Engineer: The target is a putative DNA-binding protein of the MmcQ/YjbR family from Lactovum miscens, or possibly one domain of it. The binder is a 67-residue helical miniprotein.

Target sequence: MTLYELYEICENLGPIYQNCPFSKMEKDKTPTVAIRHLKNKKIFCYWIQHQDGDLVIAVKLNPERAETLREEFGAVNPAWHMNKTHWSDIKLDSDLSDEQILTLVEESYQLTK

Starting binder: SDEADERQLQNGVLKGKDPEAGKYYDQSEALLEEAEAAKGDKKKHDALMKQVAALYEKMDRIYKKFQ

In silico complex, binder last:
């Protein structure tokens, strides 16, 4: 899954936009991309490169849901950059399909709406 | 709003850029974990969250160096 494909999936959920809020701090690195509700401007998904070079999609989930997913899938880990109870990192090209990733992105969208 | 989520993401990215901010970030994460465990005790939870807020203020001052 690419950032373009992720954004296209998110556009199908409802009115959204994206920005790069840390570009001054990140400079020449792959920028962090926050995907947000248009109306309330809350982040429901972000694309970030970890310091080890790995690309992840991070989403907000119900804590019990997130704990279950982390037990079932190696791709799902507590977020590096956010509250680890509510935010999870989804490692790309791992044991989650694009359809499963879309389901989690939609859950985050609904939780933040 | 969920300005707390955006502020938390900012601080997580800042940790990779500034060692002092990284220390404050690690301390805030330990306090957040303790606060989550104390959700049934409003007084304890609120005291822990006040300490988190103070650490976030310190990180905000460091973040401004990059602006």

Where is the site?

Analyst: It spans the target's short helix from Lys24 to Glu26, nearby strands, and loops including those around Phe22 and His81. All structures and outcomes here are computed, and no experiment backs them. The starting binder has no reliably predicted placement.

Engineer: What does Q10R, in the binder's first helix, do?

Analyst: Gln10 has no contacts to assign, since the starting placement is uncertain. Predicted affinity increases greatly, and this becomes the parent sequence. Arg10 lies against target Phe22, perhaps because its long chain and flat, charged tip suit an aromatic ring.

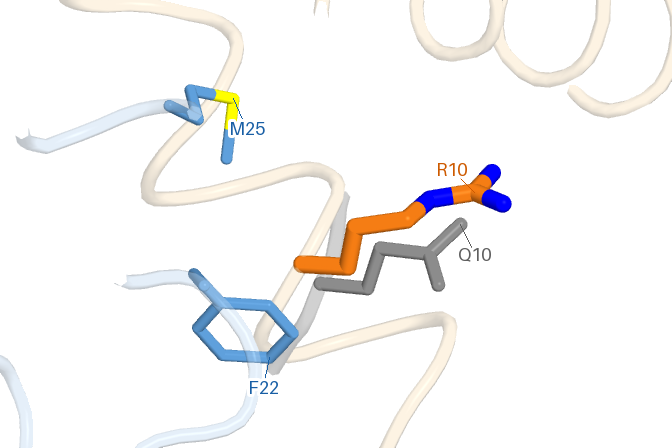
Q10R near target Phe22 and Met25, with the old side chain gray, the new one orange and target residues blue. Each close-up shows one of several predicted models, with close polar atoms joined by dashes; the description keeps to bonds found in a majority of the models.

Engineer: And D5N, in the same helix?

Analyst: Asp5 touches target Met82. The variant is superior by the score, so Asn5 is kept. It retains that contact, while binder Gln8 gains target His81 and binder Leu9 gains Met82. Binder Asp2 trades target Lys41 for a hydrogen bond to the Ile43 backbone. A neutral amide probably sits more comfortably than a charge beside methionine.

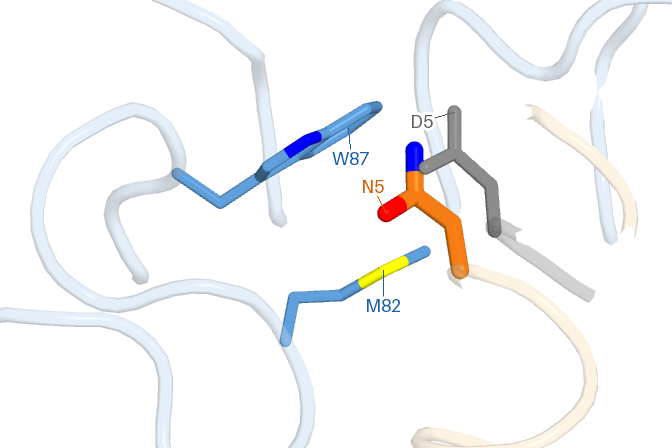
D5N with target Met82 and Trp87.

Engineer: What about Q8R?

Analyst: Gln8 rests against target His81 and Met82 and hydrogen-bonds to the Asn83 backbone. Predicted affinity decreases sharply. Arg8 bonds to the Met82 backbone instead and brings its charge near target Lys84, a likely repulsion. Despite some gains elsewhere, the binder also loses Asp2's salt bridge to target Arg36 and Tyr25's hydrogen bond to the target Trp80 backbone.

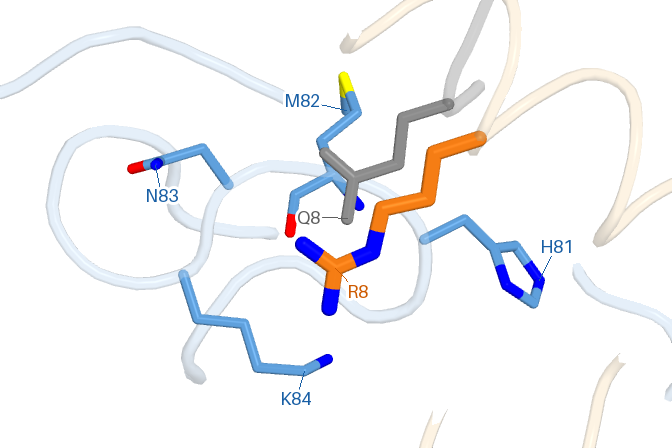
Q8R with target His81, Met82, Asn83 and Lys84.

Engineer: How do N5Y and R10Y fare together?

Analyst: Asn5 meets target Met82, and Arg10 meets target Phe22. The pair is far inferior by the score, with no dependable placement. The rings may crowd the interface, but this round cannot separate their effects.

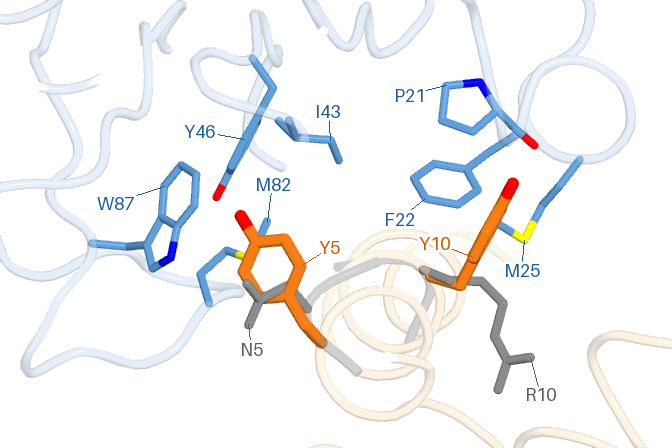
N5Y and R10Y, laid onto the earlier design's pose, with target Phe22, Ile43, Met82 and Trp87.

Engineer: And K17F with R61K?

Analyst: Lys17, in the first helix, touches target Met25; Arg61, in the third, has no lasting target contact. Predicted affinity increases, and both substitutions enter the parent sequence. Phe17 spreads across target Met25, Glu26 and Lys29, while Lys61 stays out of contact. The ring's broader coverage is a plausible cause, though neither substitution is tested alone.

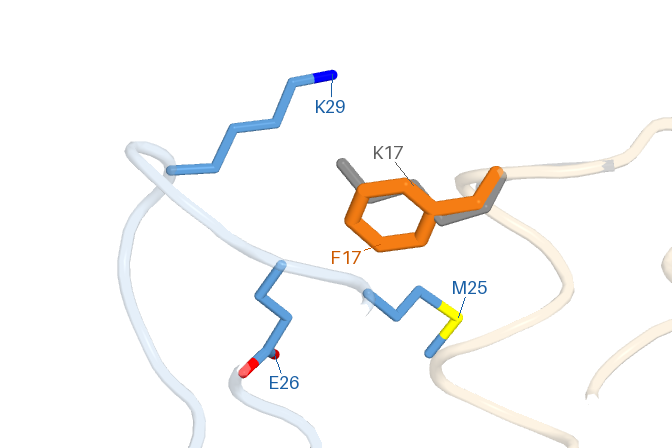
K17F with target Met25, Glu26 and Lys29.

Engineer: What happens with Q8E and F66R?

Analyst: Gln8 holds the target's His81 to Asn83 stretch, and Phe66, in the third helix, leans on target Met25. Predicted affinity decreases steeply, and the placement becomes uncertain. Glutamate cannot donate a hydrogen bond as glutamine can, and arginine puts charge at a hydrophobic contact. Either could be responsible.

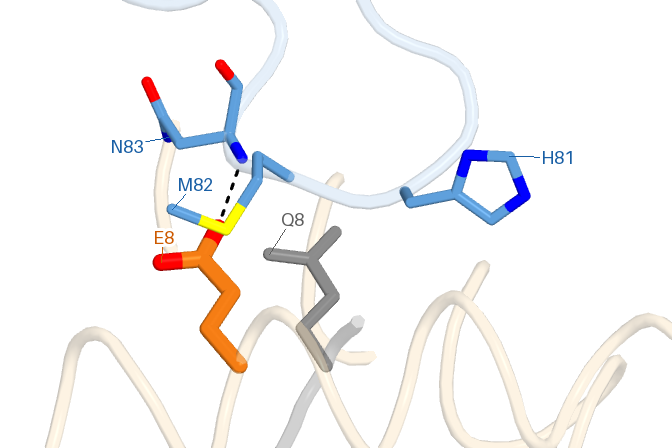
Q8E with target His81, Met82 and Asn83.

Engineer: How about V13M with F17K?

Analyst: Val13, in the first helix, touches target Phe22, Met25 and Glu26; Phe17 covers Met25, Glu26 and Lys29. By the score, the variant is much inferior. Met13 keeps only Phe22. Lys17 touches Met25 and bonds to its backbone, but sits near the like charge of Lys29. Binder Lys15 also loses target Gln51. Thinner coverage of the target helix and repulsion may both contribute.

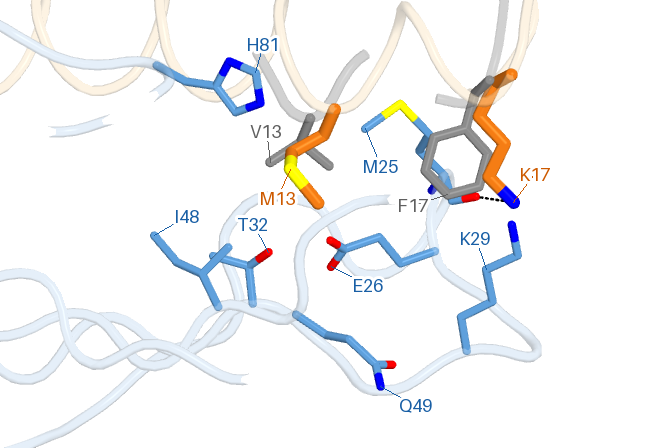
V13M and F17K with target Met25, Glu26, Lys29 and neighboring residues.

Engineer: What does K15Q do?

Analyst: Lys15, in the first helix, lies against target Gln51. Predicted affinity decreases. Gln15 keeps that contact and binder Leu9 gains target Ile48, but binder Gln8 loses its hydrogen bond to the target Asn83 backbone. A small shift of the helix might be the cost.

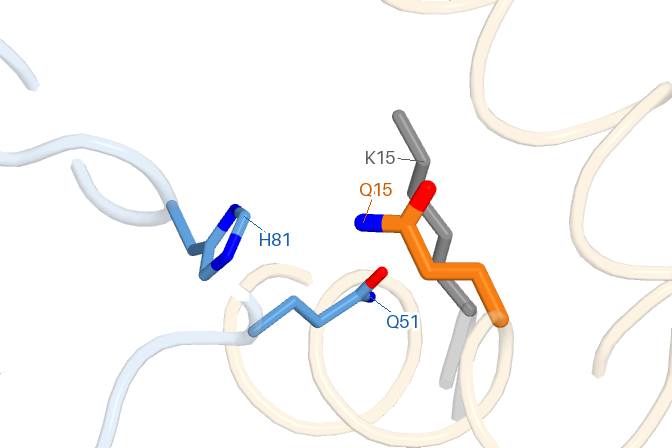
K15Q with target Gln51 and His81.

Engineer: And F66M?

Analyst: Phe66 rests on target Met25. The substitution is markedly inferior by the score. Met66 still reaches Met25, so the contacts don't explain the drop. A rigid ring may suit the target's sulfur better, or brace the binder's own helices.

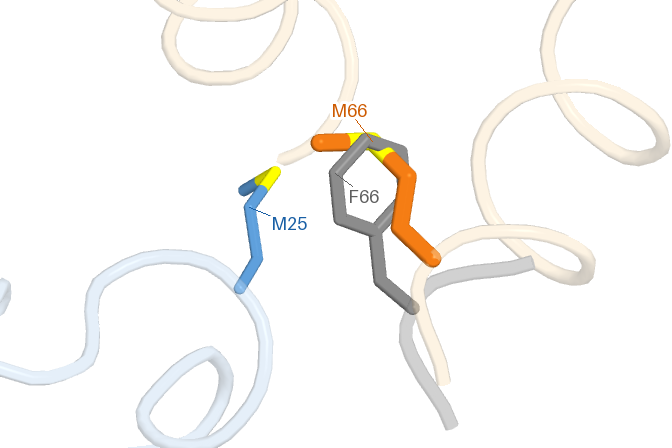
F66M with target Met25.

Engineer: What about R10I together with Y25S?

Analyst: Arg10 touches target Phe22. Binder Tyr25, in the second helix, lies against target His81 and hydrogen-bonds to it and to the Trp80 backbone. There is a large decrease in predicted affinity, and no convincing placement remains. Serine is probably too short to stand in for tyrosine, but the loss of Arg10 could also account for this.

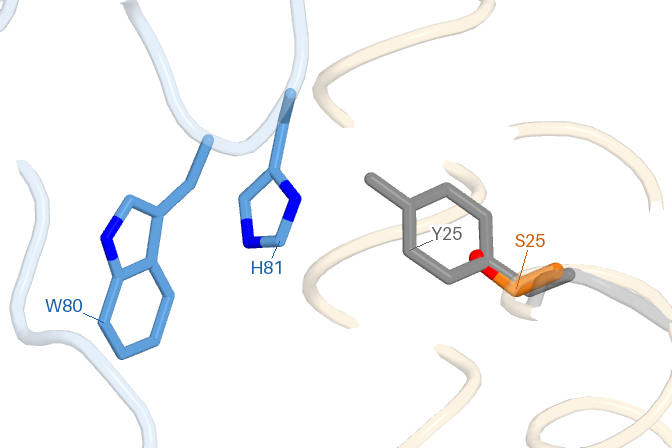
Y25S, laid onto the earlier design's pose, with target Trp80 and His81.

Engineer: And R10E alone?

Analyst: This replaces the arginine against target Phe22. Predicted affinity decreases drastically, leaving the binder without a settled position. Glutamate is shorter and oppositely charged, likely a poor partner for an electron-rich ring.

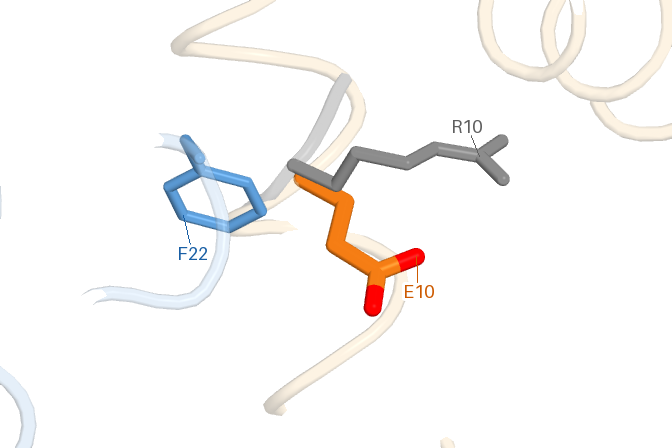
R10E with target Phe22.

Engineer: How does F17K fare with E36G?

Analyst: Phe17 spans target Met25, Glu26 and Lys29, while binder Glu36, in the second helix, only grazes target Thr85. The score rates the pair as far inferior. Lys17 retains just Met25, and Gly36 makes no stable contact. Losing the ring's coverage fits the earlier rounds, but glycine may also loosen its helix.

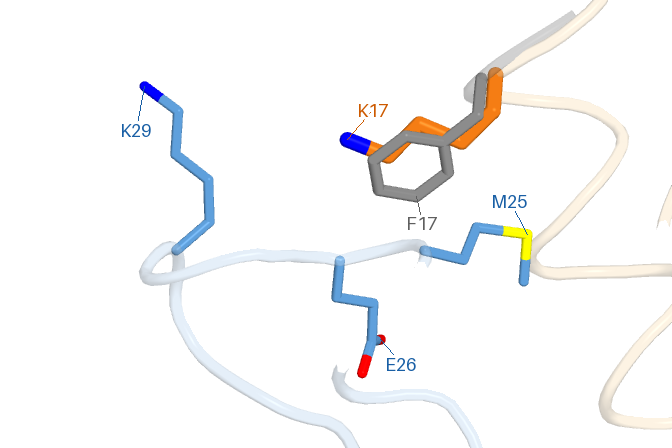
F17K with target Met25, Glu26 and Lys29.

Engineer: What does N5F give?

Analyst: Asn5 sits against target Met82. Predicted affinity decreases substantially. Phe5 reaches target Ile43 and Trp87 as well as Met82, yet binder Gln8 no longer touches target His81, Leu9 loses its backbone hydrogen bond to His81, and Lys15 leaves target Gln51. The ring seems to win local contacts by displacing the rest of the helix.

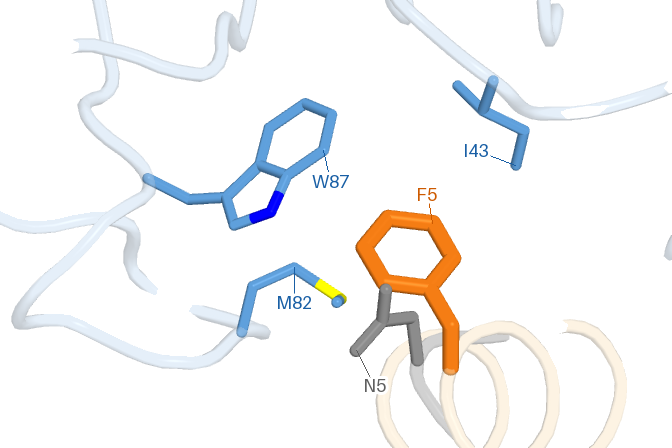
N5F with target Ile43, Met82 and Trp87.

Engineer: And L9A with Y63H?

Analyst: Leu9, in the first helix, nestles among target Phe22, Tyr46, His81 and Met82, with a backbone hydrogen bond to His81. Tyr63, in the third, touches target Met25. This variant is far inferior by the score. His63 keeps Met25, but Ala9 gives up its side-chain contact with Tyr46 and His81, and binder Asn5, Gln8 and Lys15 lose contacts too. An underfilled pocket is plausible, although His63 may share the blame.

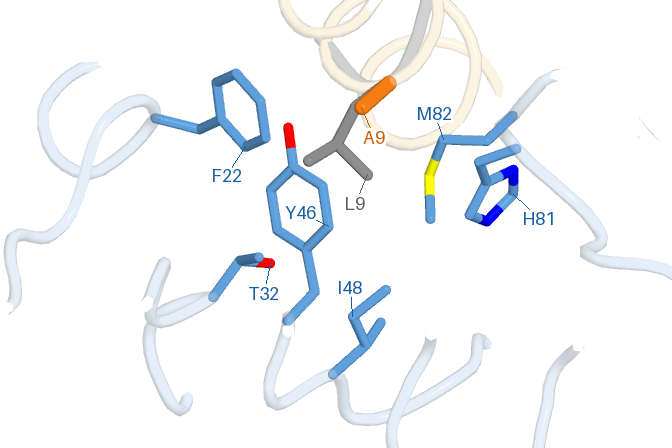
L9A with target Phe22, Tyr46, His81 and Met82.

Engineer: What about E36F?

Analyst: Binder Glu36 just brushes target Thr85. Predicted affinity decreases. Phe36 comes no more firmly into contact, and binder Gln8 loses its bond to the target Asn83 backbone. The ring probably stays largely exposed, with little to bury against.

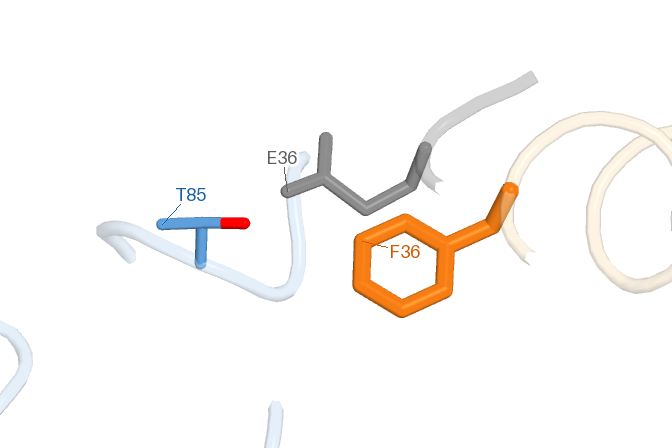
E36F with target Thr85.

Engineer: And L9V?

Analyst: Leu9 occupies the pocket of target Phe22, Tyr46, His81 and Met82. The result is greatly inferior by the score. Val9 keeps the same partners, but binder Gln8 loses its bond to target Asn83 and binder Asp2 leaves target Lys42, despite new contacts at target Pro21 and Lys24. Valine is shorter and less suited to helices, so it may fill the pocket less snugly.

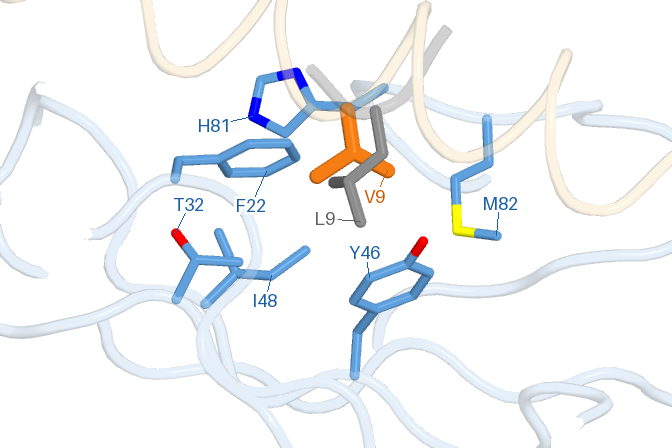
L9V with target Phe22, Tyr46, His81 and Met82.

Engineer: What happens with R10L?

Analyst: Arg10 lies on target Phe22. Predicted affinity decreases heavily, and the placement is no longer trustworthy. Hydrophobic bulk alone is evidently not enough; arginine's reach or positive charge probably matters.

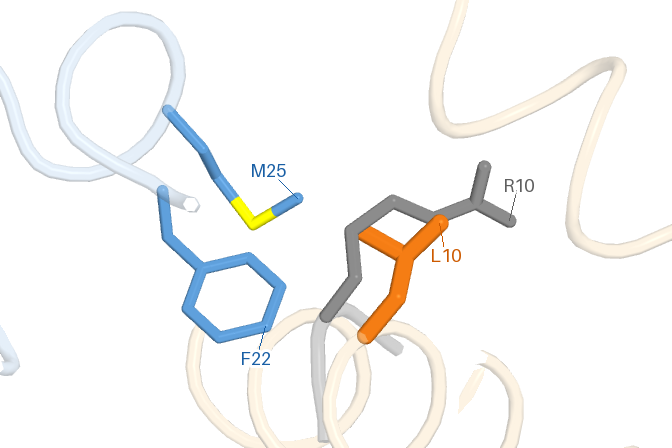
R10L with target Phe22 and Met25.

Engineer: Which design is best overall?

Analyst: The parent sequence carrying Q10R, D5N, K17F and R61K. It is far superior to the start by the score, with a confidently predicted interface.

Best binder: SDEANERQLRNGVLKGFDPEAGKYYDQSEALLEEAEAAKGDKKKHDALMKQVAALYEKMDKIYKKFQ

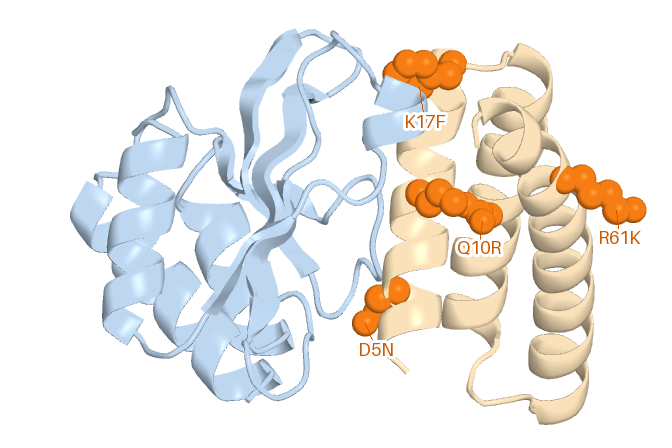
The final complex, with the target pale blue, the binder pale orange and side chains that differ from the start as orange spheres.

Engineer: So what does this target want from a binder?

Analyst: The predictions favor an interface carried mainly by the binder's first helix. It needs arginine at position 10 against target Phe22, and leucine at 9 in the pocket of Phe22, Tyr46, His81 and Met82. Neutral amides suit positions 5 and 8 along the target's His81 to Asn83 loop, and lysine is preferred to glutamine at 15.

Around target Met25, the predictions favor phenylalanine at binder position 66 and probably at 17, with Val13 and Tyr63 alongside, though those last three are only changed in pairs. Binder Tyr25 hydrogen-bonds to target Trp80 and His81, and binder Glu6 and Glu29 form salt bridges with target Arg36 and Lys84, but none is tested alone.

The predictions argue against replacing Arg10, shrinking Leu9, putting rings at binder positions 5 or 36, and bringing positive charge near target Lys84 or, less certainly, Lys29. A new contact is worth little if it unseats the ones already there.